Nanobody substitutions against a Cupin 2 barrel protein

The target is a Cupin 2 conserved barrel domain-containing protein from Actinomycetes. Its modelled binding site spans several strands, the neighbouring loops and a short stretch of helix.

Target sequence: MDKKSLTAAARQQLKLAASATSGRSSQTLYGGHTHSLRQTLIALTAGQSLAEHETHGEATLQVLTGTLILICGTNEWKGSPGDLLVIPSARHSVKAIDDAVFLLTVAK

The binder is a 116-residue nanobody that starts as: QLQLVESGGGLVQAGGSLRLSCTASGSADMMGWFRQGPGKEREFVAVIFVSDGKTYYVDSVKGRFTISRDNAKNTLYLQMNSLKSEDTAVYYCAAQQNYGGPRRYWGKGTRVTVSS

Modelled complex:
């Protein structure tokens, strides 16, 4: 059985993001090129952004720590810890208001 | 090392207005206001991203507070209108610098008390 603590992984990803020049870090927790499901843990230090990206499948964003904004076109959704945001299939980006960690799930 | 100096806090009656100022000793990638009320965790109030000028507010202050920045003076403002007793808090100026690795800086805070 393969078990991971999201709480522990989130703390580690924030440490990595804080020491990275980009202020960002990520870790694929499940998936890869041969899998239909991919779950990636992403940490952003406050003020950092993920550039616009488009998914071709269903995607969700679970906020684990911090506050972030999900942006699609002119629409914006604030996410706080415990929130689940359903990502539209259009281009989207993420901005961190404070140090934030979220779990991105994509199914193709 | 970025230095942040807040001013403008004070006592005001409900429905009144205050304008907070925060002077920064240098540039930042994001600046904002956070607050901590009695017995509460620090929460974001308003932020501005320097590169595109976009602003974001916590829902409870939307339409009442306006964040702005004077680029020439490296000064951040928070115009607080229609103040309510729940806005009572210490307000902190914050800045994020990302060049050379991410760093967050905080001012010492300025107290806002809203009386009914």
């Amino acid at each position: 059985m393969d078990k991971k603590s999201l709480t522990a992984a989130a703390r580690q990803q924030l440490k990595l993001a804080a020491s990275a020049t980009s202020g960002r870090s990520s870790q694929t927790l499940y998936g890869g090129h041969t899998h239909s499901l991919r779950q990636t843990l992403i940490a952003l230090t406050a003020g950092q952004s993920l550039a616009e990206h488009e998914t071709h499948g269903e995607a969700t964003l679970q906020v684990l720590t911090g506050t972030l904004i999900l942006i699609c076109g002119t629409n914006e959704w604030k996410g706080s810890p415990g929130d689940l945001l359903v990502i539209p299939s259009a281009r989207h980006s993420v901005k961190a208001i404070d140090d934030a960690v979220f779990l991105l799930t994509v199914a193709k | 090392q970025l230095q942040l100096v807040e001013s403008g806090g004070g006592l005001v009656q409900a429905g009144g207005s205050l304008r907070l100022s925060c002077t920064a000793s240098g540039s930042a990638d994001m600046m904002g206001w956070f607050r901590q009320g009695p017995g509460k965790e620090r929460e974001f109030v308003a932020v501005i991203f320097v590169s595109d000028g976009k602003t974001y507010y916590v829902d409870s202050v939307k339409g009442r507070f306006t964040i702005s920045r004077d680029n020439a003076k490296n000064t951040l403002y928070l115009q607080m209108n229609s103040l309510k007793s729940e806005d009572t808090a210490v307000y902190y100026c914050a800045a994020q610098q990302n060049y050379g690795g991410p760093r967050r800086y905080w001012g010492k805070g300025t107290r806002v008390t809203v009386s009914s």

All structures and binding effects described here come from computation, not from measurement. Numbering is sequential along each chain and follows no antibody scheme. Substitutions are always in the binder, and each design is compared with its parent, the best design up to that point.

The Y56->H variant's engagement with the target likely fades, and the parent stays. At the end of CDR2, Y56 lies against target I69, E76, K95 and I97 and hydrogen-bonds to E76. The variant cannot be placed reliably, perhaps because histidine is too short to cover that patch and still reach the carboxylate.

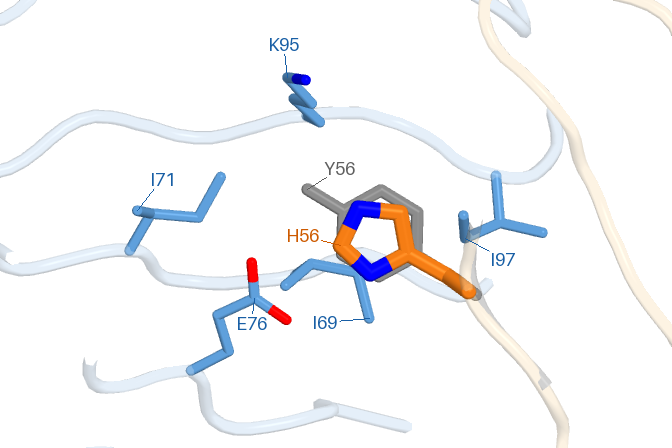
Y56->H overlaid on the parent's pose, with the old side chain gray, the new one orange, and target I69, E76, K95 and I97 blue. Here and below, any dashes link polar atoms that lie close in one sampled model; the text counts only contacts that most of the models share.

Predicted affinity following R104->I turns out lower, so the substitution is dropped. R104, late in CDR3, only grazes target A46, and the variant has no dependable pose. So faint a contact does not explain the loss.

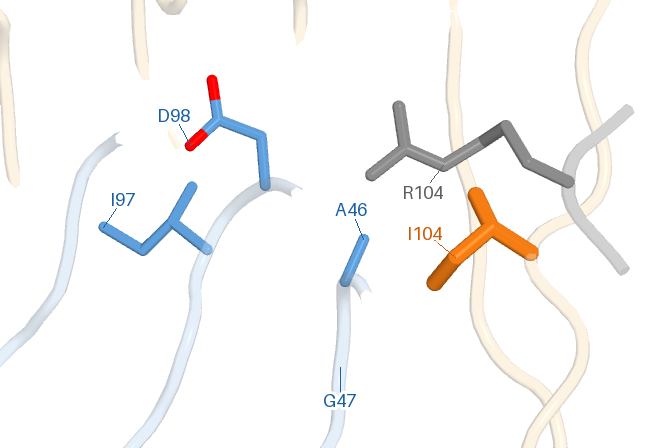
R104->I beside target A46, G47, I97 and D98.

In this model, M30->L + N98->L + R104->K appears to leave the binder better at binding the target, and it becomes the parent. In CDR1, L30 keeps methionine's contact with target A46 but not G47. In CDR3, L98 trades a hydrogen bond to target Q48 for packing against G47, while K104 forms a salt bridge with target D99. Target K95 also loses its salt bridge with binder D52 and gains a hydrogen bond with binder Y56. The new charge pair may help, but no substitution can be credited alone.

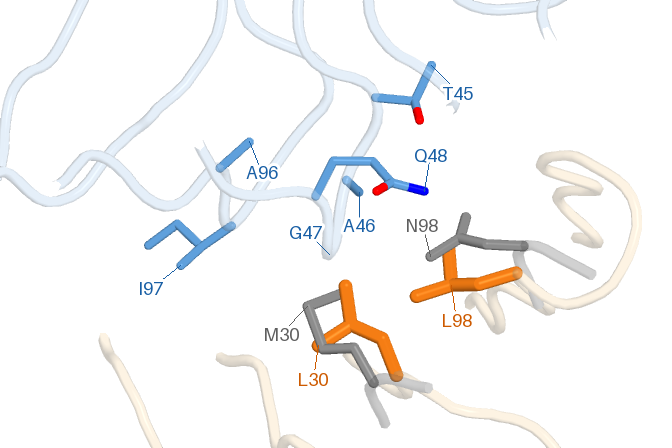
N98->L and M30->L near target A46, G47, Q48 and I97.

With Y99->K + R103->K, predicted engagement intensifies, and both lysines are carried forward. Neither CDR3 position holds a steady target contact before or after. Binder L30 now reaches target G47, but the contacts otherwise leave the gain unexplained.

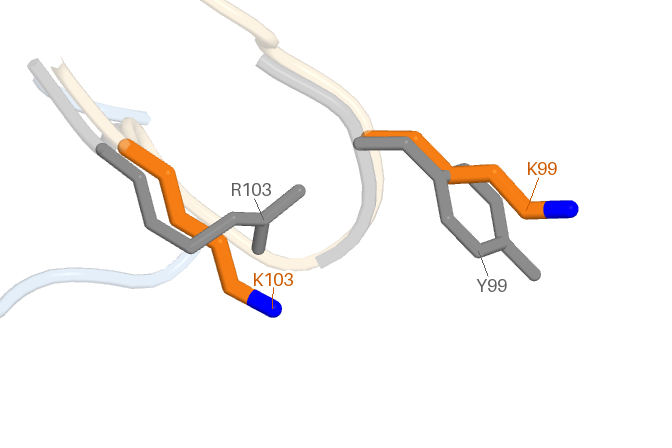
Y99->K + R103->K, with no target residue close enough to draw.

Computed affinity following G100->R turns out much lower, and the parent stands. G100 in CDR3 just brushes target T21, and the arginine variant finds no convincing placement. Glycine permits backbone shapes that other residues resist, which this loop may need.

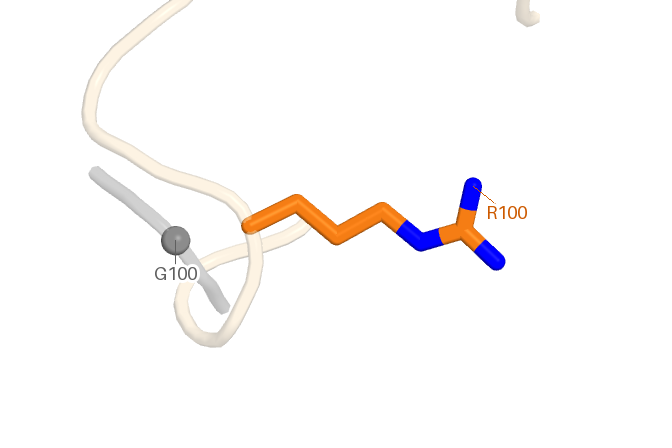
G100->R overlaid on the parent's pose, with no target residue near enough to show.

Q96->I + G101->L + P102->F appears to leave the modelled binder far worse at binding, and is set aside. In the parent, Q96 hydrogen-bonds to the backbone of target A46, G101 makes a backbone-to-backbone hydrogen bond with target T21, and P102 nestles against target A18, G23 and T45. The variant's pose is uncertain. Bulky hydrophobic groups may prevent this close approach of CDR3, though their separate effects are unknown.

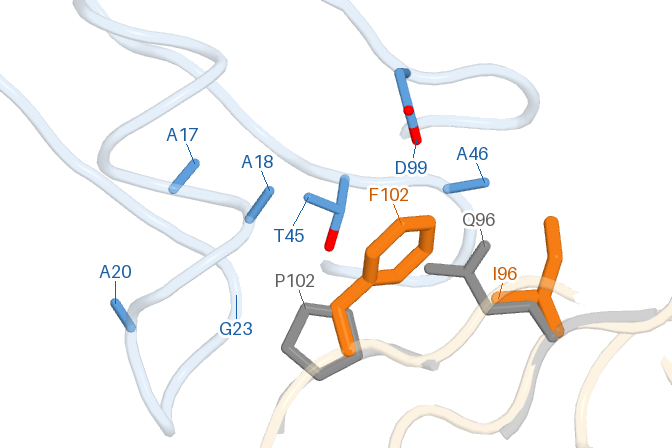
P102->F and Q96->I overlaid on the parent's pose, near target A18, G23, T45 and A46.

The P102->W variant's engagement is predicted to fade sharply, so proline stays. Tryptophan still meets target A18 and T45 and adds a hydrogen bond to T45, but loses G23. Elsewhere, binder L30 leaves target G47 and binder Y56 leaves target K95, while the backbone of binder Y57 gains a hydrogen bond to target K78. These distant changes suggest that the large ring shifts the whole binder, at a cost the new bonds do not repay.

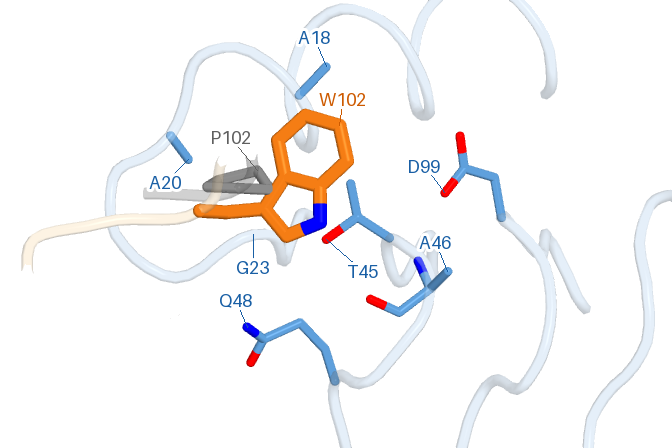
P102->W among target A18, G23, T45 and Q48.

Predicted affinity following L30->Q + P102->L turns out far lower, and neither is kept. The parent's L30 rests on target A46 and G47, and its P102 on target A18, G23 and T45. No trustworthy arrangement emerges for the variant. A polar amide may suit the first patch poorly, and leucine lacks proline's backbone restraint.

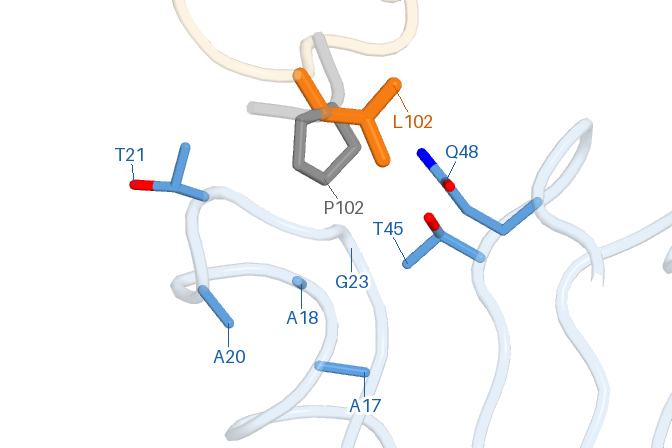
P102->L overlaid on the parent's pose, near target A18, G23 and T45.

In this model, Q96->A appears to improve binding, giving a new parent. Alanine, near the base of CDR3, gives up the hydrogen bond to the backbone of target A46 but still touches that residue. Binder L98 gains contact with target Q48, while binder F49 loses target I97. A smaller side chain may let the loop settle more comfortably, outweighing the lost bond.

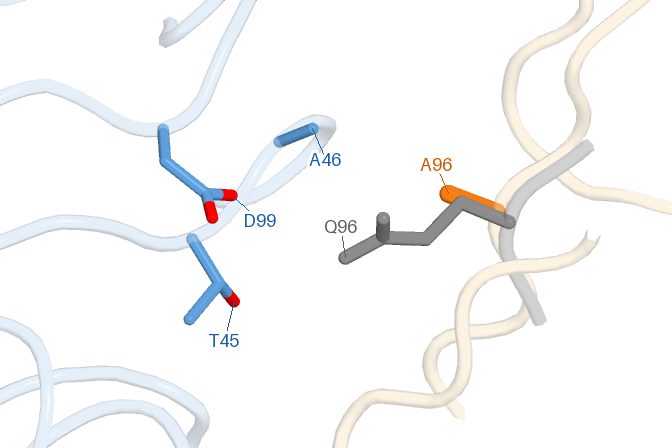
Q96->A beside target T45, A46 and D99.

The V50->I + G101->K + P102->N variant's engagement likely fades, leaving the parent in place. Binder position 50 makes no lasting contact either way, and K101 loses glycine's light touch on target A20 and T21. N102 keeps target T45 and hydrogen-bonds to Q48, but releases A18 and G23. That lost packing is a plausible cause, though it is not isolated here.

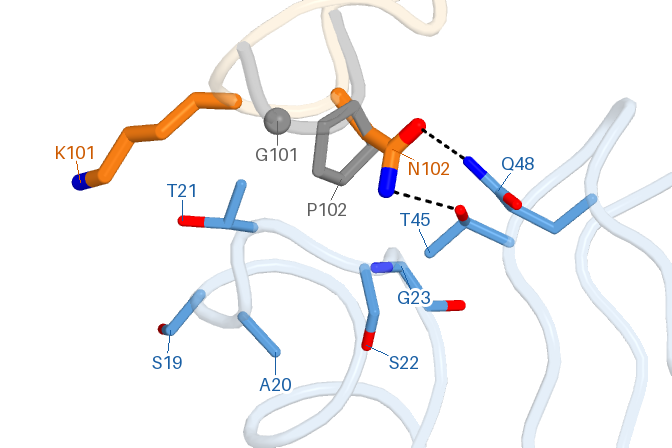
P102->N and G101->K near target A20, T21, G23, T45 and Q48.

Computed affinity following L30->Y + V47->W + K104->R turns out much lower, and the design is dropped. In the parent, L30 touches target A46, G47 and I97, V47 also meets target I97, and K104 pairs with target D99. The variant has no reliable pose. Arginine preserves the charge, so crowding by the aromatic rings around I97 is a reasonable but unproven explanation.

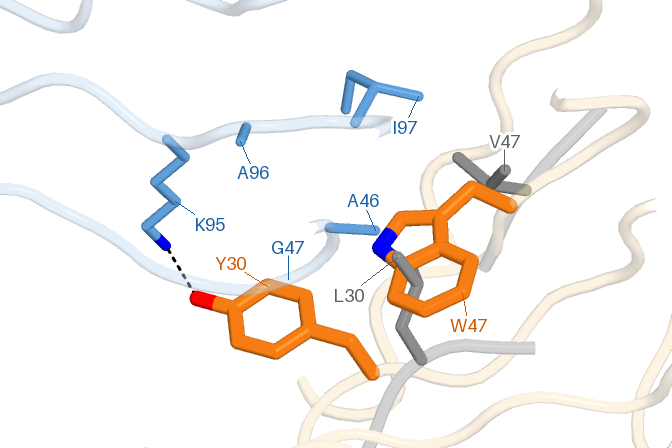
L30->Y and V47->W near target A46, G47, K95 and I97.

L98->Y appears to leave the modelled binder worse at binding, so leucine is retained. Both side chains lie against target G47 and Q48, and the contacts do not explain the difference. The ring and hydroxyl find no additional partner.

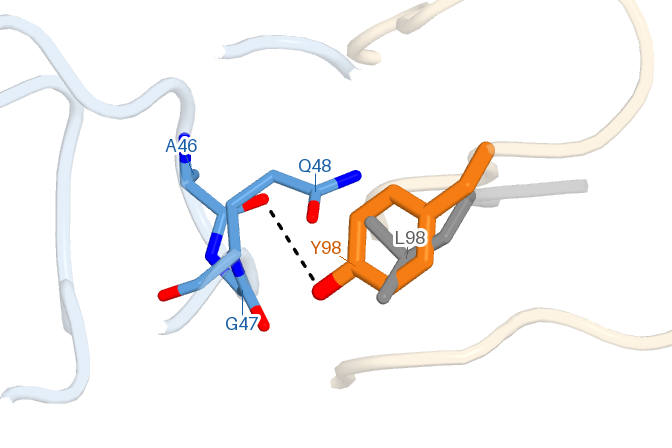
L98->Y beside target A46, G47 and Q48.

With D52->W + K54->N, predicted engagement fades steeply, and the parent is unchanged. In this parent, CDR2 carries complementary charges: D52 again forms a salt bridge with target K95, and K54 forms one with target E76. The variant removes both charges and cannot be positioned with confidence, suggesting that the pairing matters, although tryptophan's bulk may also interfere.

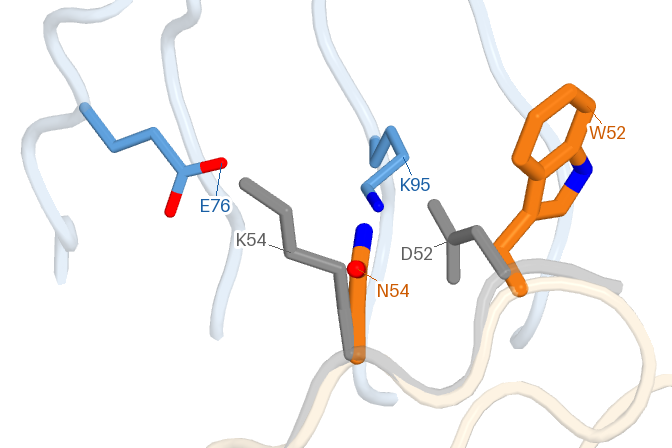
D52->W + K54->N overlaid on the parent's pose, near target E76 and K95.

Predicted affinity following P102->Y turns out far lower, and the substitution is discarded. Tyrosine keeps target T45 and hydrogen-bonds to target D99, but loses A18 and G23. Binder F49 regains target I97, while binder L98 loses target Q48. As with tryptophan, an added hydrogen bond seems a poor exchange for proline's compact fit.

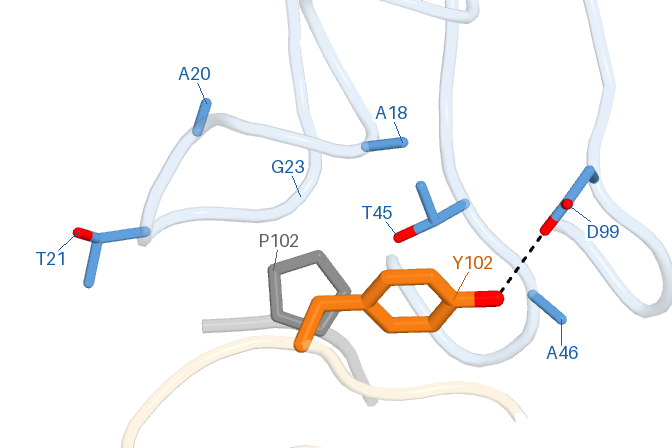
P102->Y among target A18, G23, T45 and D99.

In this model, L30->D + K54->G + Y56->M appears to weaken binding greatly, and is not carried forward. The variant has no credible placement. It puts a charge where L30 meets target A46, G47 and I97, and removes both the K54 salt bridge and the Y56 hydrogen bond to target E76. Any of these could contribute.

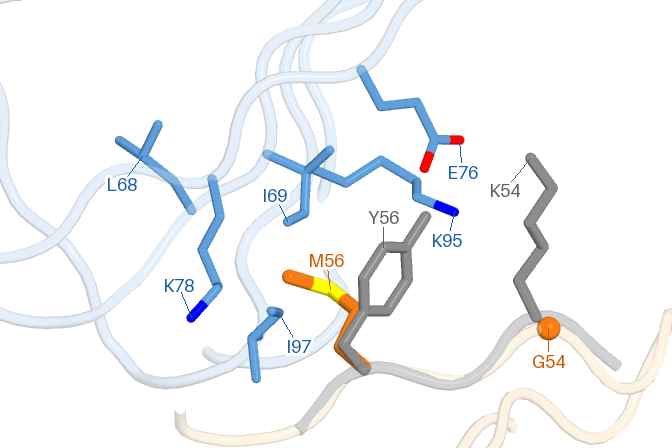
Y56->M and K54->G overlaid on the parent's pose, near target I69, E76, K95 and I97.

The K54->D + L98->R + G101->V variant's engagement is expected to fade markedly, so the parent stays. With its charge reversed, binder position 54 switches its salt bridge from target E76 to K95, and binder Y56 loses its hydrogen bond to E76. R98 keeps target G47 and Q48 and adds a hydrogen bond to the G47 backbone, while V101, like glycine, only skims the target. Binder K104 gains packing against target D99, and binder F34 loses target D98. The weakened hold on E76 may be the main cost, but the effects cannot be separated.

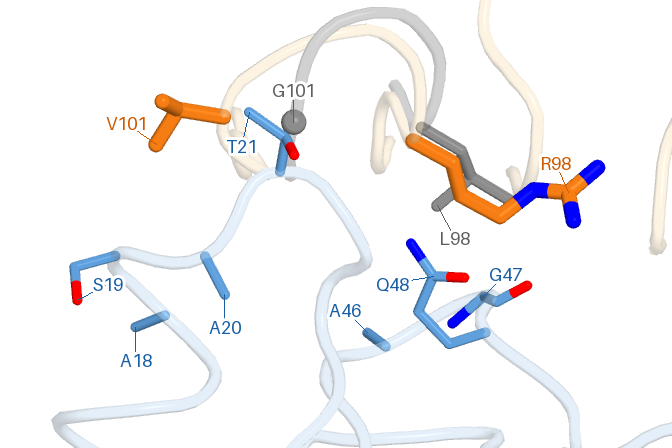
L98->R and G101->V near target A18, S19, A20, G47 and Q48.

The best design overall carries M30->L + Q96->A + N98->L + Y99->K + R103->K + R104->K. It is predicted to bind far better than the starting nanobody, with moderate confidence in its modelled interface.

Final sequence: QLQLVESGGGLVQAGGSLRLSCTASGSADLMGWFRQGPGKEREFVAVIFVSDGKTYYVDSVKGRFTISRDNAKNTLYLQMNSLKSEDTAVYYCAAAQLKGGPKKYWGKGTRVTVSS

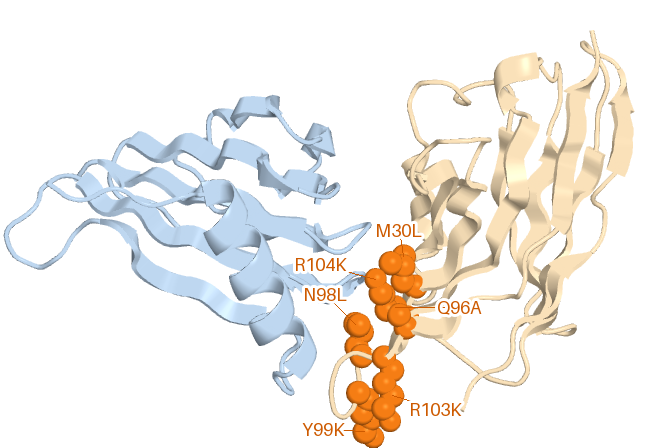
The final complex, with the target pale blue, the binder pale orange and the side chains that differ from the start as orange spheres.

The predictions favor a hydrophobic centre bordered by matched charges. Binder L30, F44, V47 and Y56 gather around target I97, with binder F49 against target G47 and K95. Tyrosine suits position 56, where it offers both packing and a hydrogen bond to target E76. Around them, binder D52, K54, D59 and K104 pair with target K95, E76, K78 and D99, respectively. In CDR3, the predictions prefer a small alanine at 96, leucine over tyrosine at 98, glycine at 100 and proline at 102, against target A18, G23 and T45.

The clearest things to avoid, on these predictions, are large aromatics at 102 and arginine at 100, followed by histidine at 56 and isoleucine at 104. Combined substitutions also argue, less directly, against polar or bulky residues at 30, replacing G101, and removing or reversing the CDR2 charges. On this surface, an extra hydrogen bond is not expected to make up for lost close packing.